# Mutations in an antibody Fv designed against PqqD

Target, the pyrroloquinoline quinone biosynthesis peptide chaperone PqqD from Pseudomonadota: MTSPTLPTPEHRYVINPLFLFRWEASQNAHVLLYPEGVVKLNASAASILKLCNGTYNVTQMVDHLSERYDGSPRELIGQSLIKFLEAADAKGWINAVA

Starting Fv: VH: QVQLVQSGAEVKKPGSSVKVSCKASGGTFDGYLISWVRQAPGQGLEWMGWIFADLGFTNYAQKFQGRVIITADESSNTAYMELNSLKSEDTAVYYCAKQALLFRPFRPDDDSVGLDIWGQGTMVTVSS VL: DIVLTQTPLSLPVSLGDQASISCRSSQSVVYSNGNTYLHWYLQKPGQSPKLLIYKVSNRASGVPDRFSGSGSGTDFTLKISRVEAEDLGVYFCSQELKDFITTFGAGTKLELK

Predicted starting complex, target first:
């Protein structure tokens, strides 16, 4: 039984090894490939998943996304990021790491 | 294609409040900022503030801070602008308009920038 | 507070004329990563404003190519190569440097001589 995991500022994430994250030219989008299918990603979701490589904690992800997405308030980026990480974790796309 | 439909014209006395509605039809507010802009007769455009309904975040122009309250009801796809302590100089057409956020991980990509869809406007007349 | 100053405030033209409208900001409206959030709107008589040009030079969907935008830093220009009757109205520039805090210029009325 998995407990709900809320992102904290110190959490880091990696993409679950069952998925291959890559650019797919035929779909003009980034995708997550897995044995039984493919998930097509919008540009913002792809930008988040690029940071899910074990390098950045949530605070650092917000910093990177705030630079990339001009005009968007940092608070909106932060809360949208947290909601995305919760959803992606629940879908098994990503795992929290130490 | 989303359309923004606003409530009807209002006549108000000084010192009272007005609440104007802005309903999205043919679409939703999700992933968009809804801005309120007013225009006094014969004058230019004046931004009042915005709401991001998904998270309930607001940002107000300093001139209106303390007098304006912008809210939204996601279940009805309706945003509201309430302006308190009305004065005669608040006589204006009040517009709602939408703007896409570029960072939208839960919504399809939308490259539009600026206020690309506007409501029809709501005339508010403040007279003694 | 960023102030946008439009000139002229009134621009009388004949149909077929070239028109040019200036918008000058009180400070740079270039974001730290190089993006410039300066936009142009047209408000035709009795209508809501409509977006014409976004981010200096990009035409909004359905906007004819006789409209062009240019500029950098603090000085921006909207040009109409051949004015048509449907182009008459008031043109507003706007900016949103950060947090989508928006200001507008005072407007330029494009009207027949």
């Amino acid at each position: 039984m998995t407990s709900p995991t809320l992102p904290t500022p110190e959490h880091r994430y990696v993409i679950n090894p069952l998925f291959l994250f890559r650019w797919e030219a035929s779909q003009n989008a980034h995708v997550l490939l897995y044995p039984e299918g493919v998930v097509k990603l919008n540009a913002s979701a792809a930008s988040i998943l690029k940071l899910c490589n074990g390098t950045y904690n949530v605070t650092q992800m917000v910093d990177h996304l705030s630079e990339r997405y001009d005009g968007s308030p940092r608070e909106l980026i932060g809360q949208s990021l947290i909601k995305f990480l919760e959803a992606a974790d629940a879908k098994g796309w990503i795992n929290a790491v130490a | 294609q989303v359309q923004l439909v606003q409530s009807g014209a209002e006549v108000k006395k000084p010192g009272s409040s007005v609440k104007v509605s802005c309903k999205a039809s043919g679409g939703t507010f999700d992933g968009y900022l809804i801005s309120w802009v007013r225009q006094a007769p014969g004058q230019g455009l004046e931004w009042m503030g915005w709401i991001f309904a998904d998270l309930g975040f607001t940002n107000y122009a300093q001139k209106f801070q303390g007098r304006v309250i912008i809210t939204a009801d996601e279940s009805s796809n309706t945003a509201y602008m309430e302006l308190n302590s009305l004065k005669s100089e608040d006589t204006a057409v009040y517009y709602c308009a939408k703007q896409a956020l570029l960072f939208r991980p839960f919504r399809p990509d939308d490259d539009s920038v600026g206020l690309d869809i506007w409501g029809q406007g709501t005339m508010v007349t403040v007279s003694s | 507070d960023i102030v946008l100053t439009q000139t002229p405030l009134s621009l009388p033209v004949s149909l077929g004329d070239q028109a040019s409208i200036s918008c000058r900001s009180s400070q740079s409206v270039v974001y730290s990563n190089g993006n410039t959030y300066l936009h142009w709107y047209l408000q035709k008589p009795g209508q809501s404003p409509k977006l014409l040009i976004y981010k200096v030079s990009n035409r909004a969907s359905g906007v004819p190519d006789r409209f062009s935008g240019s500029g950098s830093g603090t000085d921006f220009t909207l040009k109409i190569s051949r004015v048509e009757a449907e182009d008459l109205g008031v043109y507003f520039c706007s900016q949103e440097l950060k947090d989508f805090i928006t200001t507008f210029g005072a407007g330029t009325k494009l009207e027949l001589k």

The site comprised helical surfaces around Ser44, Leu65 and Leu76–Phe84, together with Asn42 and the Tyr69–Pro73 loop. All structures and binding effects described here were computed, and none was measured. Numbering is sequential along each chain; binder residues are marked VH or VL, and unmarked residues belong to the target. Each trial was compared with the working design, the best obtained up to that point.

## CDR-H3 and CDR-H2 on the helices

Trial 1 placed threonine at both VH Phe103 and VL Tyr37. The phenylalanine had packed against Ser44, Ile48, Leu65, Tyr69, Ile77 and Ser80, while the tyrosine had no stable contact. The variant was predicted to be a much weaker binder. It could not be placed reliably, possibly because threonine was too small for this largely hydrophobic pocket.

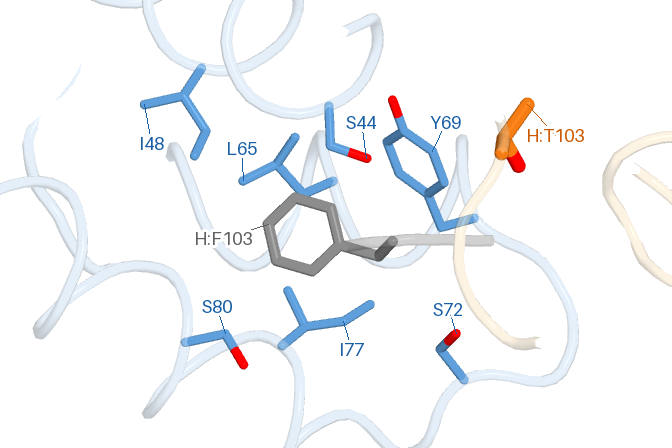
Threonine (orange) in place of VH Phe103 (gray), overlaid on the earlier pose, with target Ile48, Leu65, Tyr69 and Ile77 in blue. The close-ups each come from a single predicted structure, whose polar contacts are dashed; the text counts only contacts that most of the models share.

Trial 2 put glycine in place of VH Leu102 and asparagine in place of VH Arg104, both backbone hydrogen-bond partners of Ser44. Modelled binding weakened. The asparagine backbone bonded to Asn42 and Ser44, but the glycine only grazed the target, and VH Pro105 lost its bond to Asn42. Glycine may have loosened the loop.

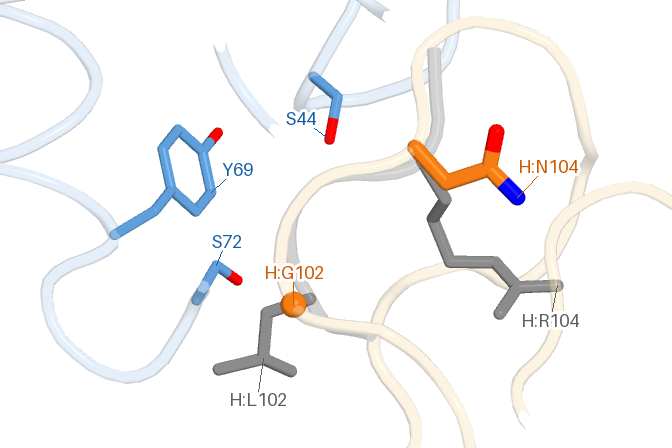
VH Gly102 and VH Asn104 with Ser44, Tyr69 and Ser72.

Trial 3 introduced asparagine for VH Asp54, which brushed Lys83, and aspartate for VH Phe57, which lay against Glu75, Leu76 and Gln79. The pair conferred greatly diminished predicted binding. The Fv shifted, bringing the asparagine to Ser47 and Lys50 and the aspartate to Trp23 and His30. A carboxylate probably suited neither hydrophobic Leu76 nor acidic Glu75.

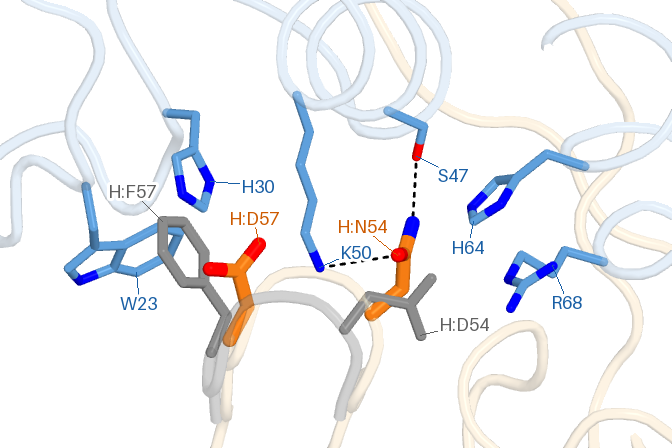
VH Asn54 and VH Asp57 near Trp23, His30, Ser47 and Lys50, with the old binder overlaid on the new pose.

Trial 4 placed tyrosine at both VH Phe103, in the pocket, and VH Arg104, whose backbone bonded to Ser44. This binder was a far weaker predicted hit. No dependable pose emerged; the pocket may have accommodated an added hydroxyl poorly.

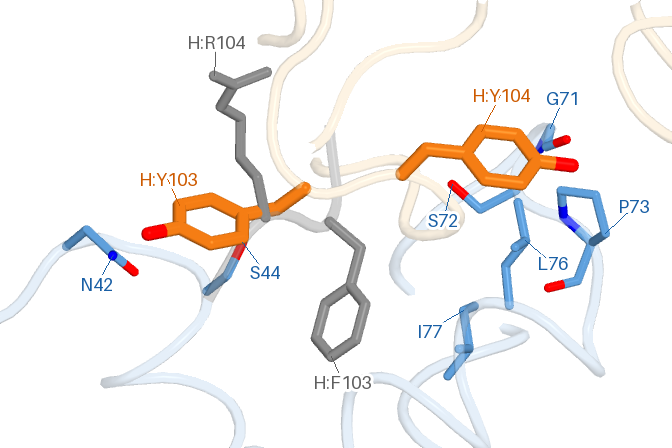
VH Tyr103 and VH Tyr104 overlaid on the earlier pose, near Asn42, Ser44, Leu76 and Ile77.

## CDR-H3 and the light chain at the target loops

Trial 5 put proline in place of VH Asp111, which had no persistent contact, and phenylalanine in place of VL Tyr31, which rested on Asp70. The mutations produced a gain in computed binding and were carried forward. The new ring still met Asp70, and VH Phe57 exchanged Gln79 for Pro73. These contacts did not explain the gain, although the proline may have stiffened CDR-H3.

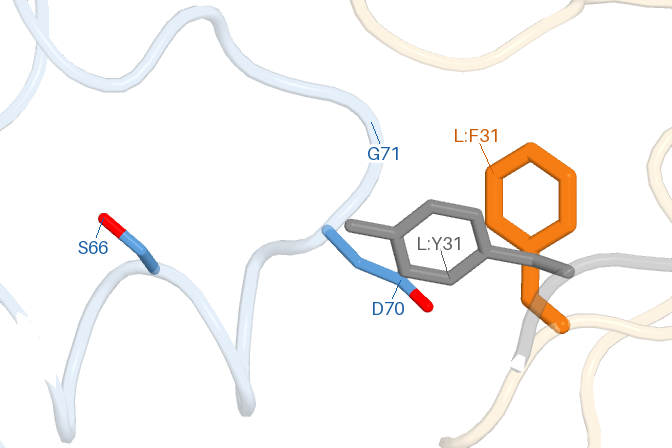
Phenylalanine in place of VL Tyr31, with Ser66, Asp70 and Gly71.

Trial 6 introduced methionine for VL Glu96, which lacked a regular contact, and glutamine for VL Phe100, which lay on Gly71 and Ser72 and bonded to the Gly71 backbone. Binding was expected to improve, and both mutations entered the working design. The glutamine kept only the backbone bond, while the methionine did not engage the target. New hydrogen bonds joined VL Lys98 to the Asp70 backbone and the VH Arg104 backbone to Asn42, suggesting that the loops had settled more favorably.

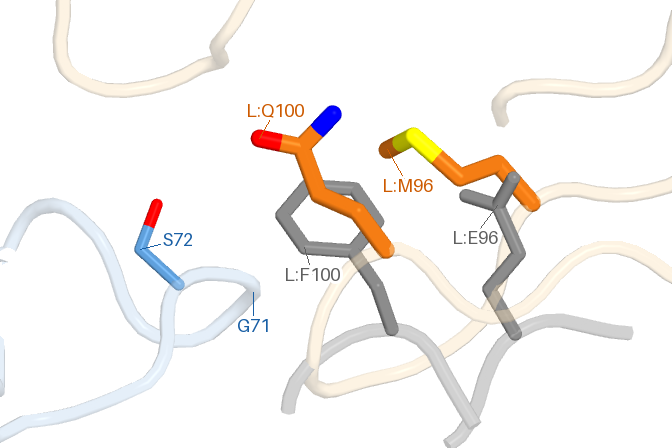
VL Met96 and VL Gln100 with Gly71 and Ser72.

Trial 7 put glycine in place of VH Asp109, which touched Asn42 and bonded to the Ala43 backbone, and isoleucine in place of VL Asp99, which contacted Gly71 and Pro73. The variant was modelled as a much weaker binder. The isoleucine preserved its predecessor's contacts, but the glycine bonded only to Asn42, and VL Lys98 released Asp70. Although VH Asp110 took over at Ala43, it may have been an inadequate substitute.

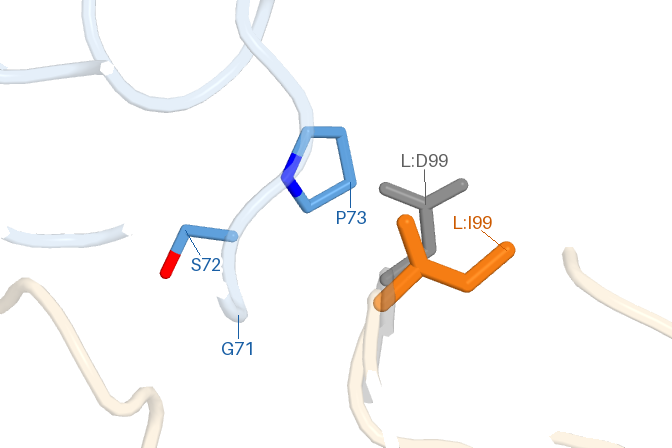
Isoleucine in place of VL Asp99, with Gly71, Ser72 and Pro73.

Trial 8 introduced asparagine for VH Arg104 and valine for VH Arg107. Both arginines had bonded to Asn42 through their backbones, the former also to Ser44. Predicted binding strengthened, and both mutations were retained. Those bonds persisted, while VH Pro105 gained Ala45 and lost its bond to Asn42. Long, charged side chains were apparently unnecessary here, and the recurrence of the asparagine pointed to glycine as the likelier liability in trial 2.

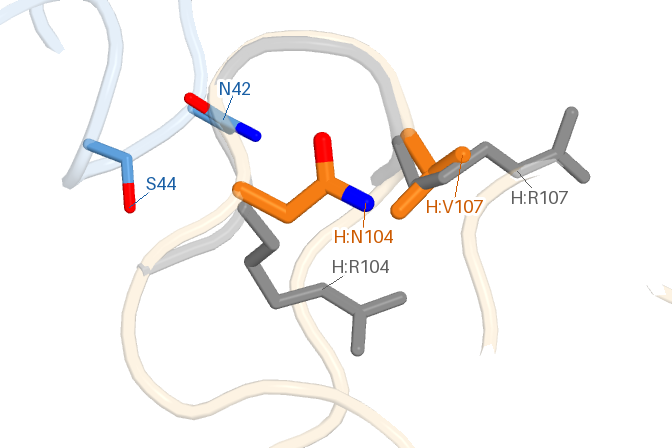
VH Asn104 and VH Val107 with Asn42 and Ser44.

## The Ile48 pocket and the Leu76–Phe84 helix

Trial 9 combined leucine in place of VH Phe57, then on Glu75 and Leu76, with threonine in place of the pocket residue VH Phe103. The pair conferred sharply diminished computed binding. The leucine kept both contacts, whereas the threonine reached only Tyr69, implicating the emptied pocket.

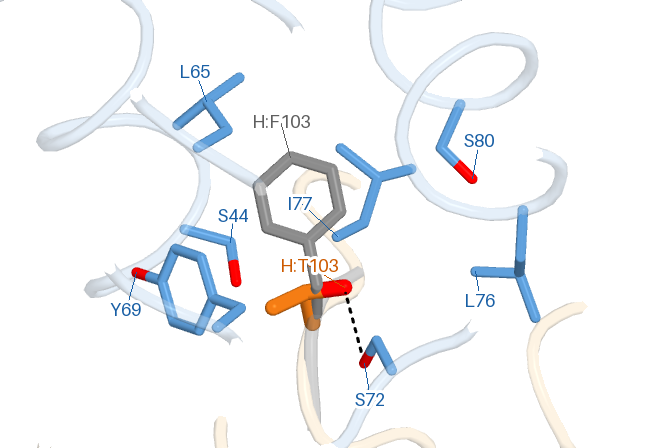
Threonine in place of VH Phe103, with Leu65, Tyr69, Ile77 and Ser80.

Trial 10 introduced glutamine for VH Leu55, which touched Gln79 and Lys83, and methionine for VH Phe106, which touched Lys83 and Phe84. This binder was a weaker predicted hit. The glutamine bonded to Gln79 but left Lys83, the methionine additionally reached Ala87, and VH Asp109 lost Asn42 and Ala43. The new contacts, including a salt bridge from VH Asp30 to Lys83, seemingly failed to offset these losses.

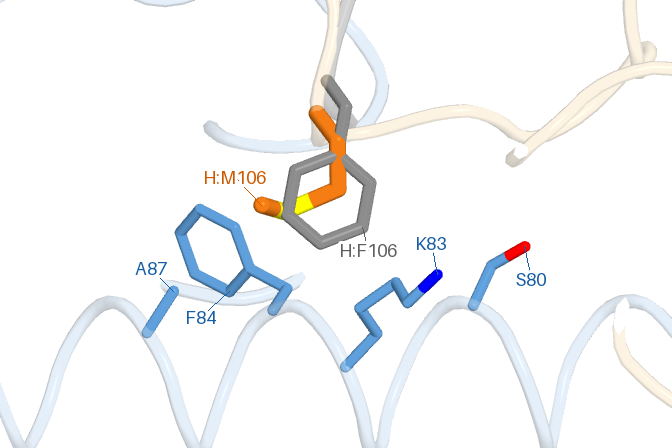
Methionine in place of VH Phe106, with Lys83, Phe84 and Ala87.

Trial 11 put isoleucine in place of VH Leu55, on Gln79 and Lys83, and aspartate in place of VL Lys98, which bonded to the Asp70 backbone. The mutations produced a large loss in modelled binding. The position of the Fv became uncertain. Aspartate could not donate the lysine's hydrogen bond and may have been repelled by Asp70, though isoleucine's different branching could also have contributed.

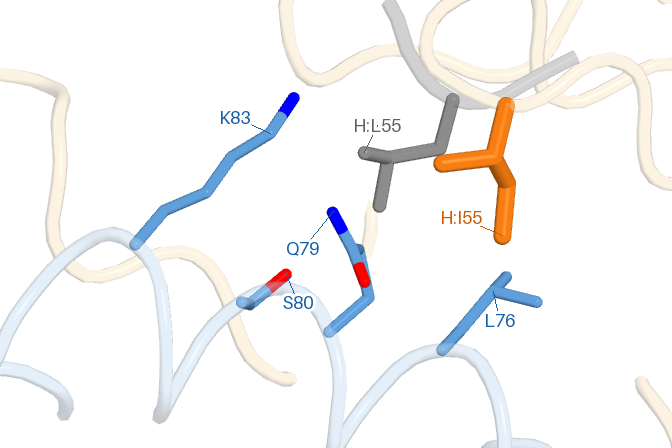
Isoleucine in place of VH Leu55, with Leu76, Gln79 and Lys83.

Trial 12 introduced valine for VH Phe52, which lay against Leu76, and tyrosine for VH Phe103 in the pocket. Binding was expected to weaken greatly. As in trial 4, no reliable pose was found, consistent with an ill-suited hydroxyl; the valine may also have fallen short of Leu76.

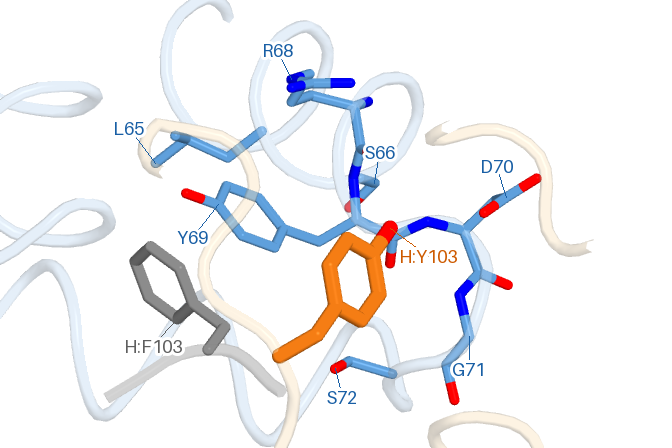
Tyrosine in place of VH Phe103, overlaid on the earlier pose, near Leu65, Arg68 and Tyr69.

Trial 13 put glutamine in place of VH Leu102, which now touched Gly71, and leucine in place of the adjacent pocket residue VH Phe103. The variant was predicted to be a far weaker binder. Its pose was undetermined, hinting that a hydrophobic side chain without the ring was insufficient.

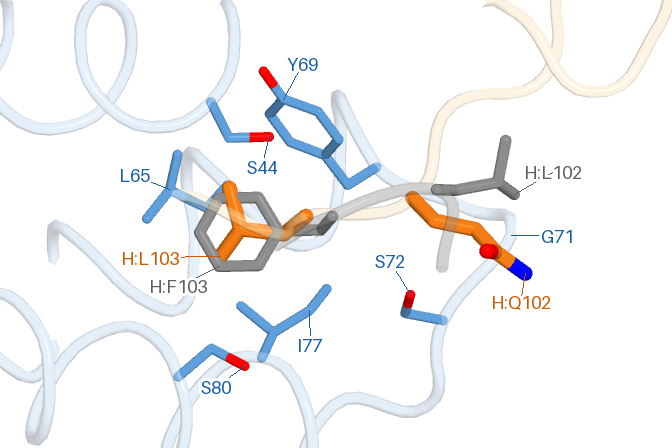
VH Gln102 and VH Leu103 with Leu65, Tyr69, Gly71 and Ile77.

Trial 14 introduced tyrosine for VH Phe52 and aspartate for VH Leu101, both of which had covered Leu76. Computed binding weakened. The tyrosine maintained that contact, but the aspartate only skimmed Ser72 and Leu76. Charge beside this hydrophobic patch probably outweighed a new salt bridge between VH Asp54 and Lys83.

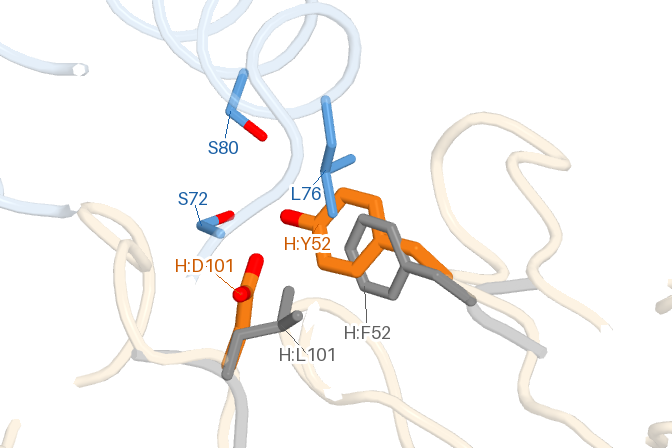
VH Tyr52 and VH Asp101 with Ser72, Leu76 and Ser80.

## The pocket and the edges of the site

Trial 15 placed tyrosine at both VH Phe103, in the pocket, and VH Asp109, the partner of Asn42 and Ala43. The pair conferred greatly diminished predicted binding. VH Tyr103 reproduced the pocket contacts, but VH Tyr109 lost Ala43, and the light chain gave up contacts with Asp70, Gly71 and Pro73. Either bulkier residue could have displaced the Fv.

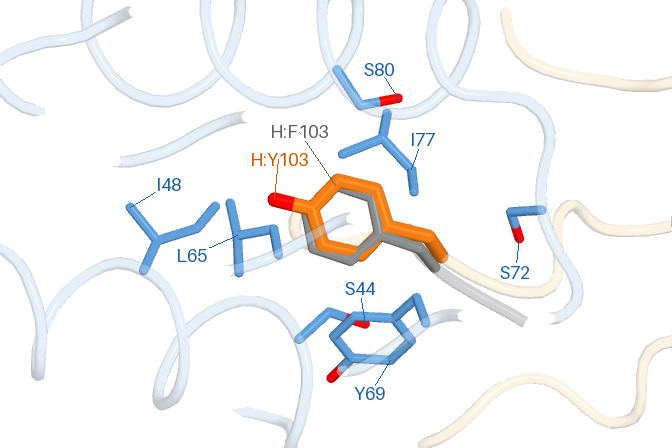
Tyrosine in place of VH Phe103, with Ile48, Leu65, Tyr69 and Ile77.

Trial 16 put leucine in place of VH Phe57, on Glu75 and Leu76, and restored tyrosine in place of VL Phe31, on Asp70 and Gly71. This binder was a comparable predicted hit and was not adopted. Both residues kept their contacts, and the leucine added Gln79. The apparent tolerance suggested that threonine had caused the loss in trial 9, and that proline may have mattered in trial 5.

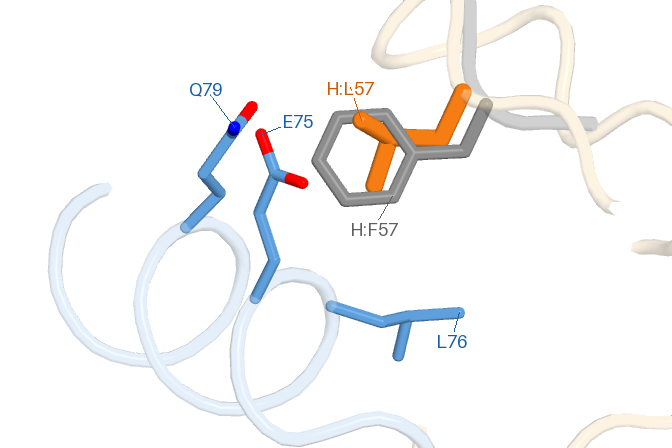
Leucine in place of VH Phe57, with Glu75, Leu76 and Gln79.

## The complete interface

The best design came from trial 8 and carried VH Asn104, VH Val107, VH Pro111, VL Phe31, VL Met96 and VL Gln100. Its interface was modelled with confidence, and it was predicted to bind far better than the starting Fv.

Final Fv: VH: QVQLVQSGAEVKKPGSSVKVSCKASGGTFDGYLISWVRQAPGQGLEWMGWIFADLGFTNYAQKFQGRVIITADESSNTAYMELNSLKSEDTAVYYCAKQALLFNPFVPDDPSVGLDIWGQGTMVTVSS VL: DIVLTQTPLSLPVSLGDQASISCRSSQSVVFSNGNTYLHWYLQKPGQSPKLLIYKVSNRASGVPDRFSGSGSGTDFTLKISRVEAEDLGVYFCSQMLKDQITTFGAGTKLELK

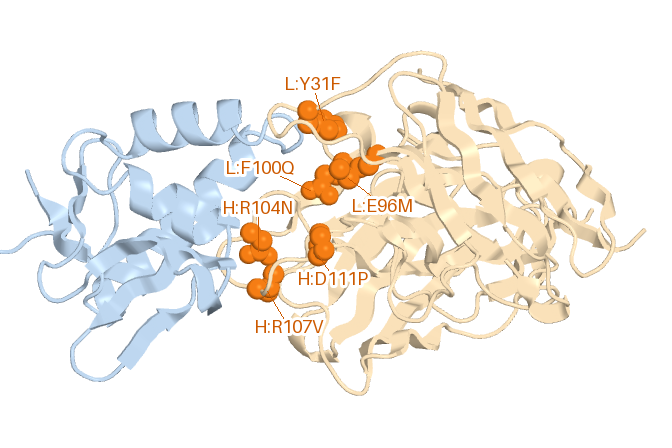
The final complex, with the target pale blue, the binder pale orange and the mutated side chains as orange spheres.

Because mutations came in pairs, preferences at single positions remained inferences. The predictions most consistently favored phenylalanine at VH 103, in the pocket lined by Ile48, Leu65, Tyr69 and Ile77; every variant with threonine, leucine or tyrosine there fared much worse. Around Leu76 they favored hydrophobic residues, namely VH Phe52, VH Leu101 and phenylalanine or leucine at VH 57, with VH Leu55 and VH Phe106 farther along the helix.

At the polar edges, the predictions favored VH Asp109 against Ala43, VL Lys98 against Asp70, and an aromatic ring at VL 31. VH 104, VH 107 and VL 100 bonded through their backbones and accepted smaller, uncharged side chains. They disfavored aspartate at VH 57, VH 101 or VL 98, and glycine at VH 102 or VH 109.